The target is a Nudix hydrolase domain-containing protein from Bacilli.

Target sequence: MFEKFDLLKHFGVYGVAIDNEKLLVIEKNSGPYQNRYDLPGGSQEVGESMVDTLEREVLEETGFTVLASTNNRLYSAWIYENDRRVVGHHIFNLFDVKLNSVAKKLPQIVADGKNDSDRAVWKSIKNLSVENSSPLVLKVIAEINNYPHVDKAEIYRDWKVNYGSKNYPKPLV

Starting minibinder sequence: MSREIEELIDDLLERARRKLEKALDNGELDEEAIDEILREARREFEDIAGHDSGFFDEWWYVRDVIFFMIEELLERARR

Backbone model:
Amino acid sequence: MFEKFDLLKHFGVYGVAIDNEKLLVIEKNSGPYQNRYDLPGGSQEVGESMVDTLEREVLEETGFTVLASTNNRLYSAWIYENDRRVVGHHIFNLFDVKLNSVAKKLPQIVADGKNDSDRAVWKSIKNLSVENSSPLVLKVIAEINNYPHVDKAEIYRDWKVNYGSKNYPKPLV
Amino acid sequence: MSREIEELIDDLLERARRKLEKALDNGELDEEAIDEILREARREFEDIAGHDSGFFDEWWYVRDVIFFMIEELLERARR
């Protein structure tokens, strides 16, 4: 029996930090949201609570320390890339976070030539859209704008991965 | 992601390329063959990554590369 779509499930924990109408986001360099803004966060490691994951991922990706987290909520999205016959079911746990406002003293030595904290940026919310943002960021925008039915799972029926200037996926490294 | 895992993924992709090339050379590169190659790649990937959902982006990448390989191979064959 041949399958038409490959289903991928993903669960992650993400931080929402808003300051002066800007959202703290990261630039994705791989996966279905590559070359889009996404929220800082990711998957749990073995033994982590949700807050453990949140604190670790936010620190790794942004250089900021999470001082407090509140407003735990859970959403999901379905992301269909039809040309590749793959669908992602992304389940994401969001927390509002309070950050250390003086967080620039983190370890700077990254042996792989990649520095995750350099990917973080404060982005004006009015400049975030489906063209440059992940479903997670779009959900935060929906929360901020008080759209009806924010709790409803979004279905992206023809998701187009942004491969940048080249017409194939970027290397993982 | 460790350099060891990246090498294992590269080896996986090289194996997938060889399977695609053989199927194409035999005139057997159809949807059924592609599905089988993808299923094999999925099993190999799970051996590398385990069952941890934290490799979502990596599997998406592997699939994308395999589909680009298919497009490239079919384009070359038309010449």
């Amino acid at each position: 029996m041949f399958e038409k779509f490959d289903l991928l499930k993903h669960f992650g924990v993400y931080g929402v930090a808003i300051d002066n109408e800007k959202l703290l986001v990261i630039e994705k360099n791989s996966g279905p949201y590559q070359n889009r803004y996404d929220l800082p966060g990711g998957s749990q490691e073995v033994g982590e609570s949700m807050v453990d994951t949140l604190e670790r991922e936010v620190l790794e990706e942004t250089g900021f320390t999470v001082l407090a987290s509140t407003n735990n909520r859970l959403y999901s999205a379905w992301i269909y890339e039809n040309d590749r016959r793959v669908v992602g079911h992304h389940i994401f746990n969001l927390f509002d976070v309070k950050l250390n406002s003086v967080a620039k003293k983190l370890p700077q030595i990254v042996a792989d030539g990649k520095n995750d904290s350099d990917r973080a940026v404060w982005k004006s919310i009015k400049n975030l859209s489906v063209e440059n943002s992940s479903p997670l960021v779009l959900k935060v925008i929906a929360e901020i704008n008080n759209y009806p039915h924010v709790d409803k799972a979004e279905i992206y029926r023809d998701w187009k991965v942004n491969y940048g200037s080249k017409n194939y996926p970027k290397p993982l490294v | 992601m460790s350099r060891e895992i990246e090498e294992l993924i590269d080896d996986l992709l090289e194996r997938a390329r060889r399977k695609l090339e053989k199927a194409l050379d035999n005139g057997e590169l159809d949807e059924e063959a592609i599905d089988e190659i993808l299923r094999e790649a999925r099993r190999e990937f799970e051996d590398i990554a385990g069952h941890d959902s934290g490799f979502f982006d990596e599997w998406w990448y592997v699939r994308d590369v395999i589909f680009f390989m298919i497009e490239e191979l079919l384009e070359r064959a038309r010449r």

All structures and binding effects described here are predicted from computed models of the interface, not measured.

Relative to the template, meaning the best design so far, the binder replacement Val65Tyr is predicted to leave association with the target essentially unaltered. Val65, in helix 3, only grazes target Pro169, and the larger tyrosine does no more. Valine is retained.

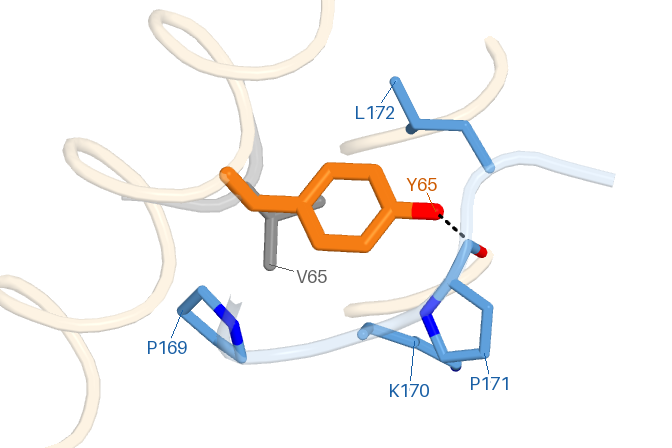
Val65Tyr is shown with target Pro169 to Leu172, with the old side chain in gray, the new one in orange and target residues in blue. Only one of the repeated predictions is pictured each time, with dashes for its possible hydrogen bonds; the text counts only contacts that most of the models share.

Glu32Tyr probably leaves the binder holding the target about as tightly, according to the models. Neither side chain makes a lasting contact from this helix 2 position. Binder Trp60 gains packing against target Glu81, without evident benefit, and the template stands.

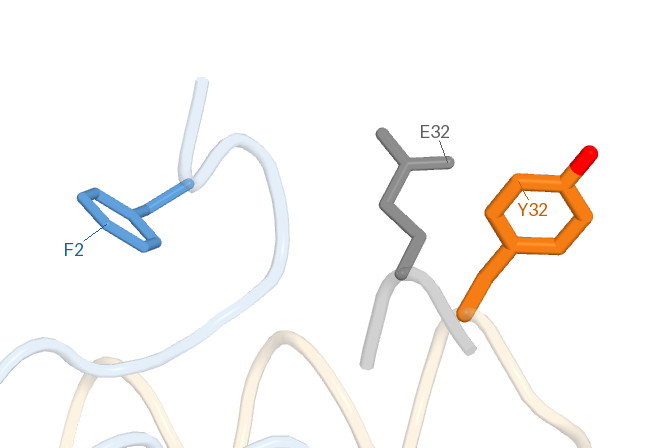
Glu32Tyr is shown with target Phe2.

Variant Arg42Lys is modelled as a binder equivalent to the template. Arg42, in helix 2, forms a salt bridge with target Asp6; lysine keeps that bridge and also rests against the aspartate. Either positive side chain appears to serve, and arginine stays.

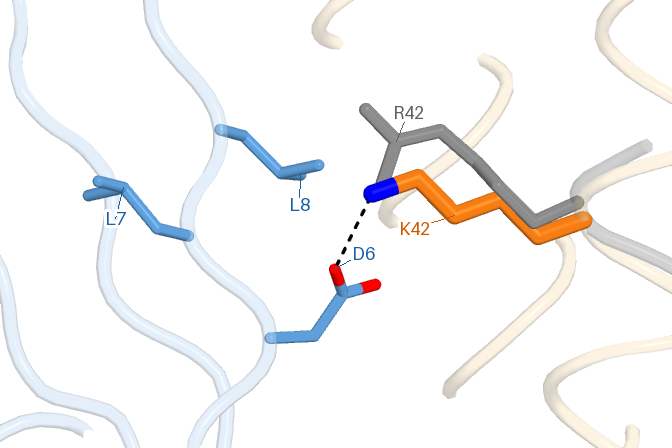
Arg42Lys is shown with target Asp6, Leu7 and Leu8.

The replacement Tyr61Phe is made in helix 3, and the predicted outcome is a steep decline in binding. Tyr61 lies against the target loop from Pro169 to Leu172, whereas the variant cannot be placed reliably and is set aside. Only a hydroxyl is removed, suggesting that polarity matters here, although the tyrosine shows no hydrogen bond that would explain the loss.

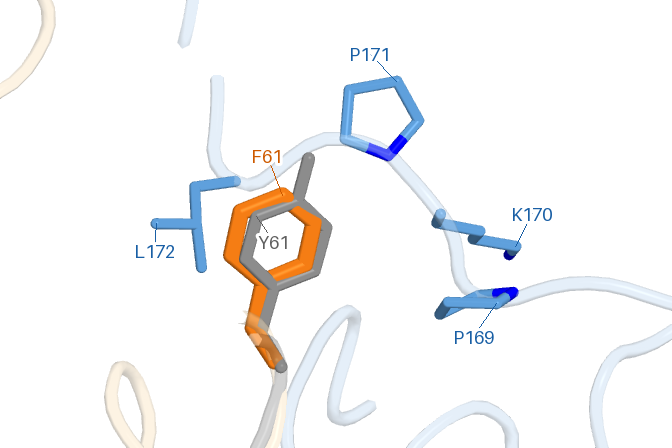
Tyr61Phe is laid onto the template's pose, with target Pro169 to Leu172.

As a variant of the template, Leu38Gln is expected to be about equally effective at binding. Neither leucine nor glutamine engages the target steadily from this part of helix 2, which may explain why the change in polarity is tolerated. It is not adopted.

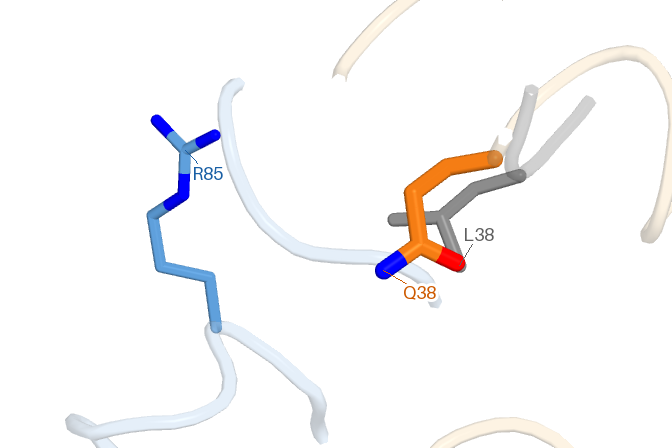
Leu38Gln is shown with target Arg85.

For Tyr61Leu, the direction of predicted binding is sharply downward. The ring that lay along target Pro169 to Leu172 gives way to a branched hydrocarbon, and no dependable binding arrangement emerges. Like phenylalanine, leucine lacks a polar group, so hydrophobicity alone seems insufficient here. The template keeps tyrosine.

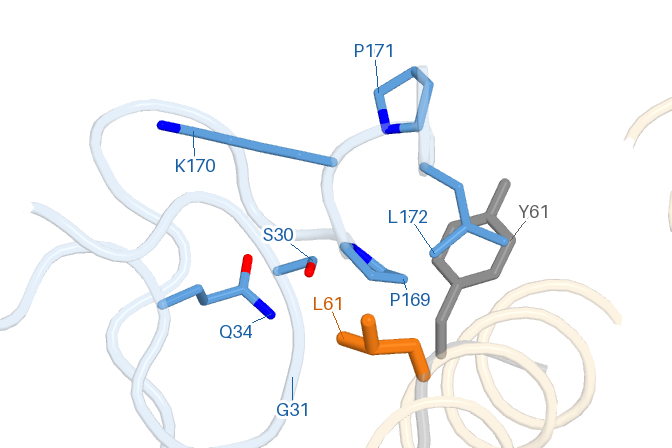
Tyr61Leu is laid onto the template's pose, with target Ser30, Gly31, Gln34 and Pro169 to Leu172.

Compared with the template, Glu58Tyr greatly weakens the predicted association. Glu58, in helix 3, leans on target Leu172, but with tyrosine the binder's placement becomes uncertain. That modest original contact does not reveal whether added bulk or lost charge is responsible. Glutamate remains.

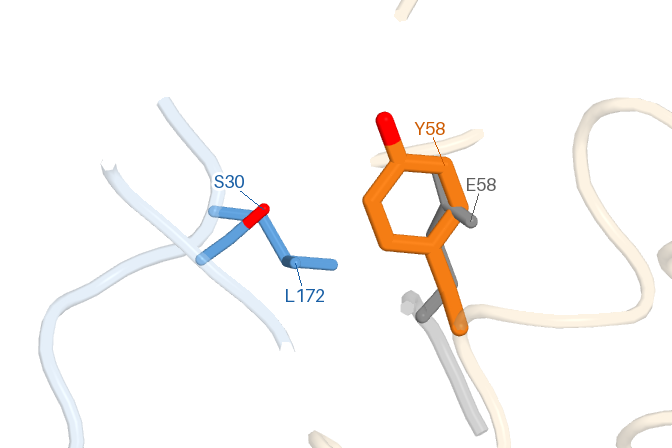
Glu58Tyr is laid onto the template's pose, with target Ser30 and Leu172.

Ser53Val is expected to leave the binder attached about as tightly. Ser53, in the loop before helix 3, hydrogen-bonds through its backbone to target His10, while valine merely brushes target Leu8 in a shifted pose. Binder Phe55 gains packing with target Leu8 and Pro32 and a backbone hydrogen bond with Lys9. Meanwhile, binder Phe56 leaves target Leu8 and Gly88, and binder Asp57 loses its salt bridge to target Lys28. Gains and losses seem to cancel, and serine is kept.

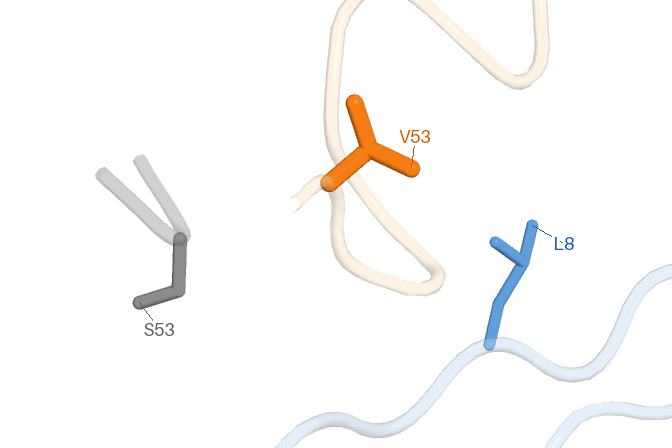
Ser53Val is shown with target Leu8, with the template laid onto the new pose.

Variant Tyr61Asp behaves in the predictions as an improved binder. Aspartate gives up the tyrosine's packing along target Pro169 to Leu172, instead contacting target Ser30 and Tyr168 and hydrogen-bonding to Tyr168 and the Gly31 backbone. Elsewhere, binder Phe68 gains contact with target Pro171, and binder Trp60 loses contact with target Gly31. A short hydrogen-bond acceptor plausibly suits these loops, consistent with the poor showing of phenylalanine and leucine. This variant becomes the template.

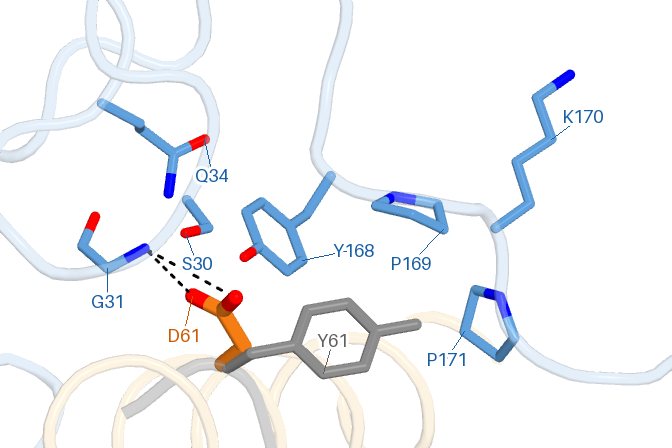
Tyr61Asp is shown with target Ser30, Gly31, Gln34 and Tyr168 to Pro171.

When Phe56Ile is introduced into helix 3, the computed outcome is a decline in binding. Phenylalanine spans target Leu8, His10, Pro32 and Gly88, whereas isoleucine reaches only Leu8 and His10. Binder Trp59 also loses its hydrogen bond to target Asp6, binder Trp60 its packing with target Ile79, and binder Arg63 its bond to the target Arg85 backbone. The broad ring probably fills this surface better and steadies its neighbours, and it is retained.

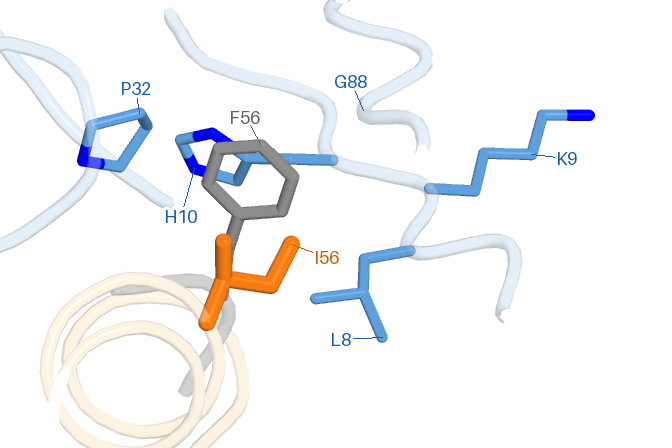
Phe56Ile is shown with target Leu8, Lys9, His10, Pro32 and Gly88.

As a variant of the template, Glu71Tyr is predicted to be a much weaker binder. Glu71, in helix 3, forms a salt bridge with target Arg84 that neutral tyrosine cannot reproduce. Losing that pairing is a likely cause, though the variant yields no trustworthy pose in which to check. The template is unchanged.

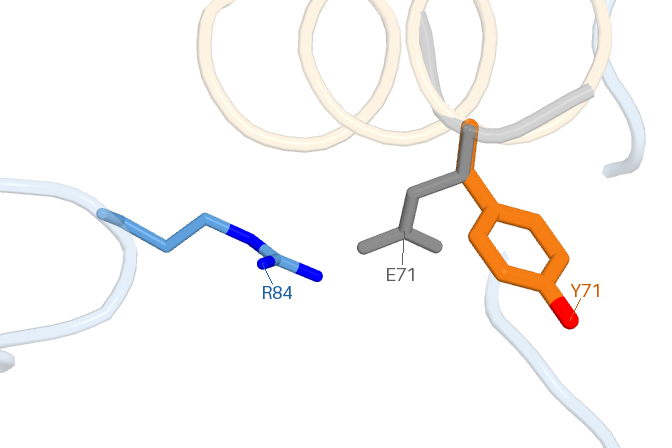
Glu71Tyr is laid onto the template's pose, with target Arg84.

For Glu14Gln, predicted binding moves in neither direction appreciably. Glu14, in helix 1, only skims target Leu172, and glutamine has no persistent contact. Binder Phe68 also loses its packing with target Pro171, apparently at little cost. The replacement is not carried forward.

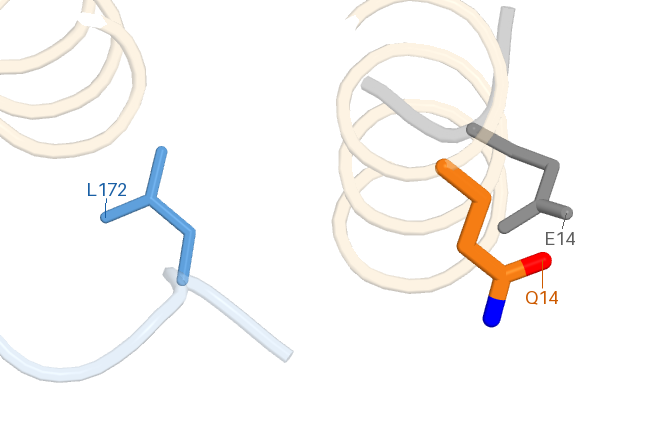
Glu14Gln is shown with target Leu172.

Relative to the template, Asp35Ser/Trp60Gln/Arg63Gln severely weakens the modelled association. Binder Asp35, in helix 2, forms salt bridges with target Lys4 and Arg85. In helix 3, Trp60 nestles among target Leu8, Pro32, Ile79 and Val86 to Gly88 and hydrogen-bonds to Glu81. Binder Arg63 pairs with target Asp6, contacts Val86 and bonds to the backbones of Arg84 and Arg85. The variant removes both charges and the large ring, finds no reliable placement and is discarded. The loss cannot be assigned to any single replacement.

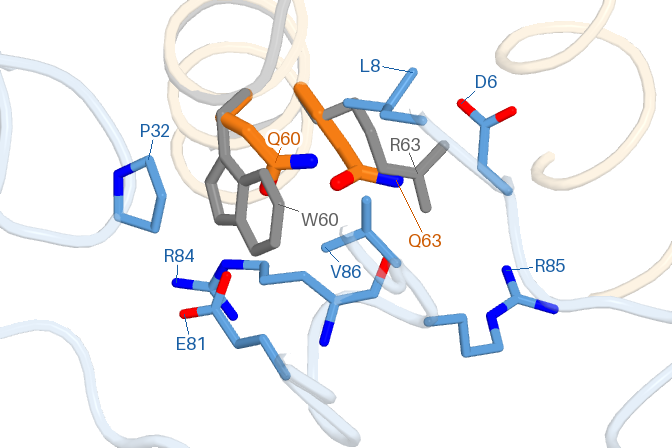
Trp60Gln and Arg63Gln are laid onto the template's pose, with target Asp6, Leu8, Pro32, Glu81 and Arg84 to Val86.

Arg17Phe/Phe68Asp/Glu72Asp is predicted to leave the binder holding the target more tightly. In helix 1, Arg17 packs against target Leu172 and Val173 and bonds to their backbones, while phenylalanine has no stable contact. In helix 3, Phe68 lies against target Tyr163, Tyr168 and Pro171, while aspartate just reaches target Arg84. Binder position 72 has no steady partner before or after.

Elsewhere, binder Ser53 gains packing with target His10, binder Trp60 exchanges target Ile79 for Gly31, and binder Arg63 loses its bond to the target Arg85 backbone. Binder Asp64 also ceases to sit near the like charge of target Glu81. Relief of that repulsion may help, but the contacts do not clearly explain the gain, and no replacement can be credited alone. All three enter the template.

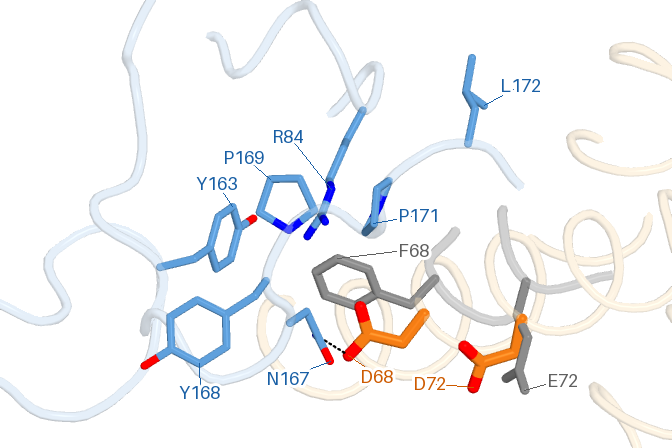
Phe68Asp and Glu72Asp are shown with target residues including Arg84, Tyr163, Tyr168 and Pro171.

Variant Asp64Ser is computed to be an improved binder. In helix 3, serine trades the aspartate's salt bridge with target Arg84 for a hydrogen bond and preserves packing with target Tyr163. Binder Asp61 gains a hydrogen bond to target Gln34, although binder Glu31 loses its bridge to target Arg85 and binder Ser53 its contacts with target His10. A small, neutral polar group may suit a site flanked by acidic binder residues and not far from target Glu81. Serine is carried forward.

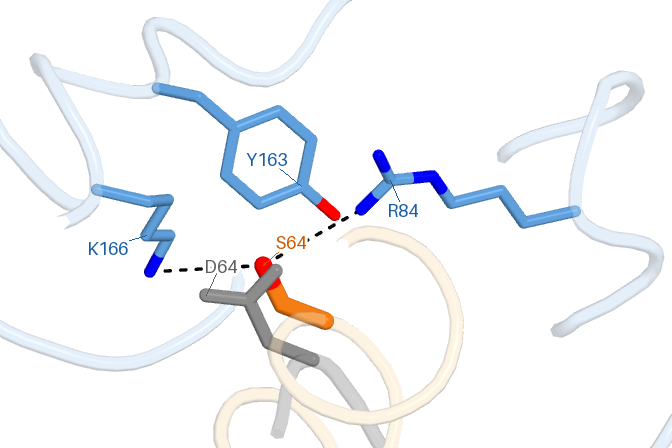
Asp64Ser is shown with target Arg84, Tyr163 and Lys166.

The replacement Arg42Phe is made in helix 2, and the predicted outcome is a large decline in binding. Phenylalanine contacts target Asp6 and Leu8 but cannot supply arginine's salt bridge to Asp6 or its hydrogen bond to the Leu7 backbone. Binder Phe55, Trp59 and Asp61 also lose interactions with target Leu8, Asp6 and Gln34, respectively, and gains at binder Glu31, Ser53 and Trp60 do not compensate. Since lysine was tolerated earlier, positive charge appears to be what matters. Arginine stays.

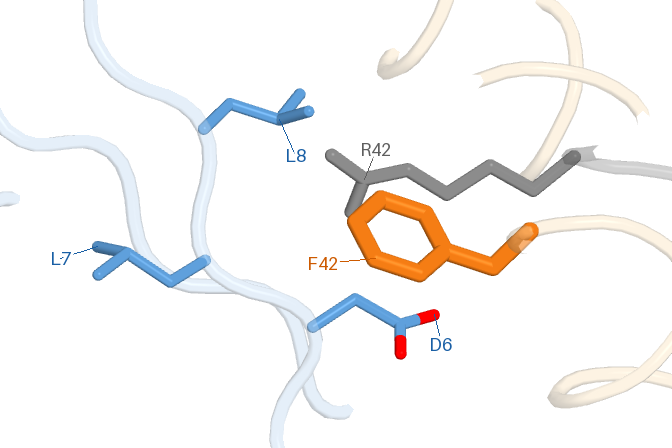
Arg42Phe is shown with target Asp6, Leu7 and Leu8.

As a variant of the template, Phe67Trp is predicted to be a stronger binder. Phe67, in helix 3, rests on target Arg84 alone; tryptophan covers both Arg84 and Arg85 and hydrogen-bonds to the Arg84 backbone. Binder Glu31 and Arg63 recover their interactions with target Arg85, the hydrogen bond from binder Ser64 to target Arg84 becomes a backbone one, and binder Trp60 loses contact with target Gly31. The indole probably suits this site by offering the arginines a wider face as well as a hydrogen-bond donor. The replacement is adopted.

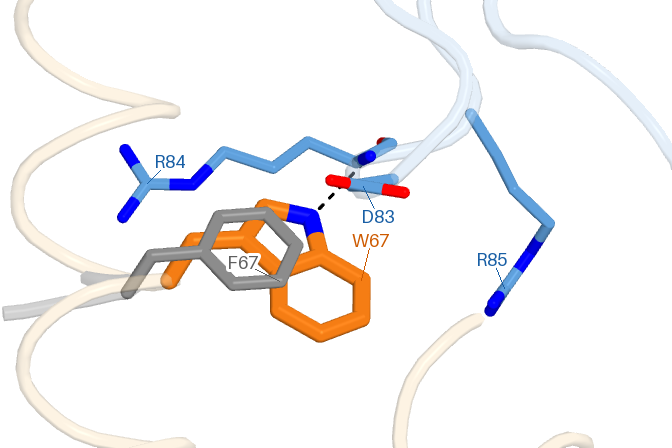
Phe67Trp is shown with target Asp83, Arg84 and Arg85.

The best design overall carries Arg17Phe/Tyr61Asp/Asp64Ser/Phe67Trp/Phe68Asp/Glu72Asp and is predicted to bind far better than the starting design, with a confidently modelled interface.

Final sequence: MSREIEELIDDLLERAFRKLEKALDNGELDEEAIDEILREARREFEDIAGHDSGFFDEWWDVRSVIWDMIEDLLERARR

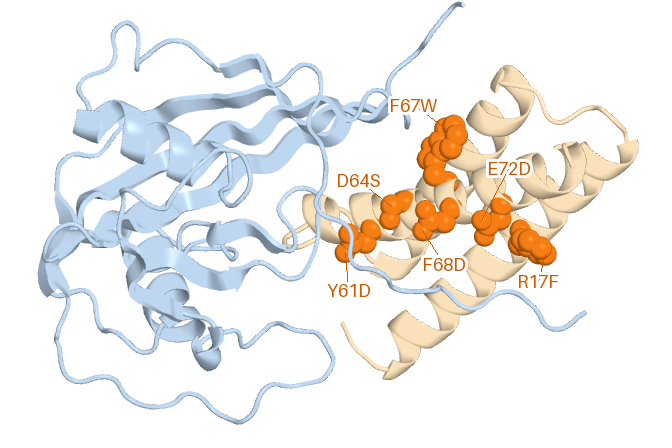
The whole final complex is shown with the target in pale blue, the binder in pale orange and side chains that differ from the start as orange spheres.

The predictions favor a binder whose helix 3 lays aromatic side chains over target Leu8, Pro32 and Val86 to Gly88. Binder Phe56 and Trp60 form the centre of this patch, with Phe55 and Trp59 alongside. Nearby, the preferred binder residues combine fit with hydrogen bonding: aspartate at 61 for target Gly31 and Gln34, serine at 64 beside target Arg84 and Tyr163, and tryptophan at 67 across target Arg84 and Arg85.

Complementary charges surround this centre. Binder Arg42 and Arg63 meet target Asp6, binder Glu31 and Asp35 meet target Arg85, and binder Asp68 and Glu71 meet target Arg84. In the final model, binder Asp72 also pairs with target Lys170 and binder Phe17 contacts target Pro171, though neither is tested alone. The predictions argue against purely hydrophobic side chains at binder position 61, a smaller aliphatic one at 56, aromatic rings in place of the charges at 42, 58 or 71, and removing Asp35, Trp60 and Arg63 together. Binder positions 14, 32, 38, 53 and 65 tolerate the replacements tried, but offer no predicted gain from them.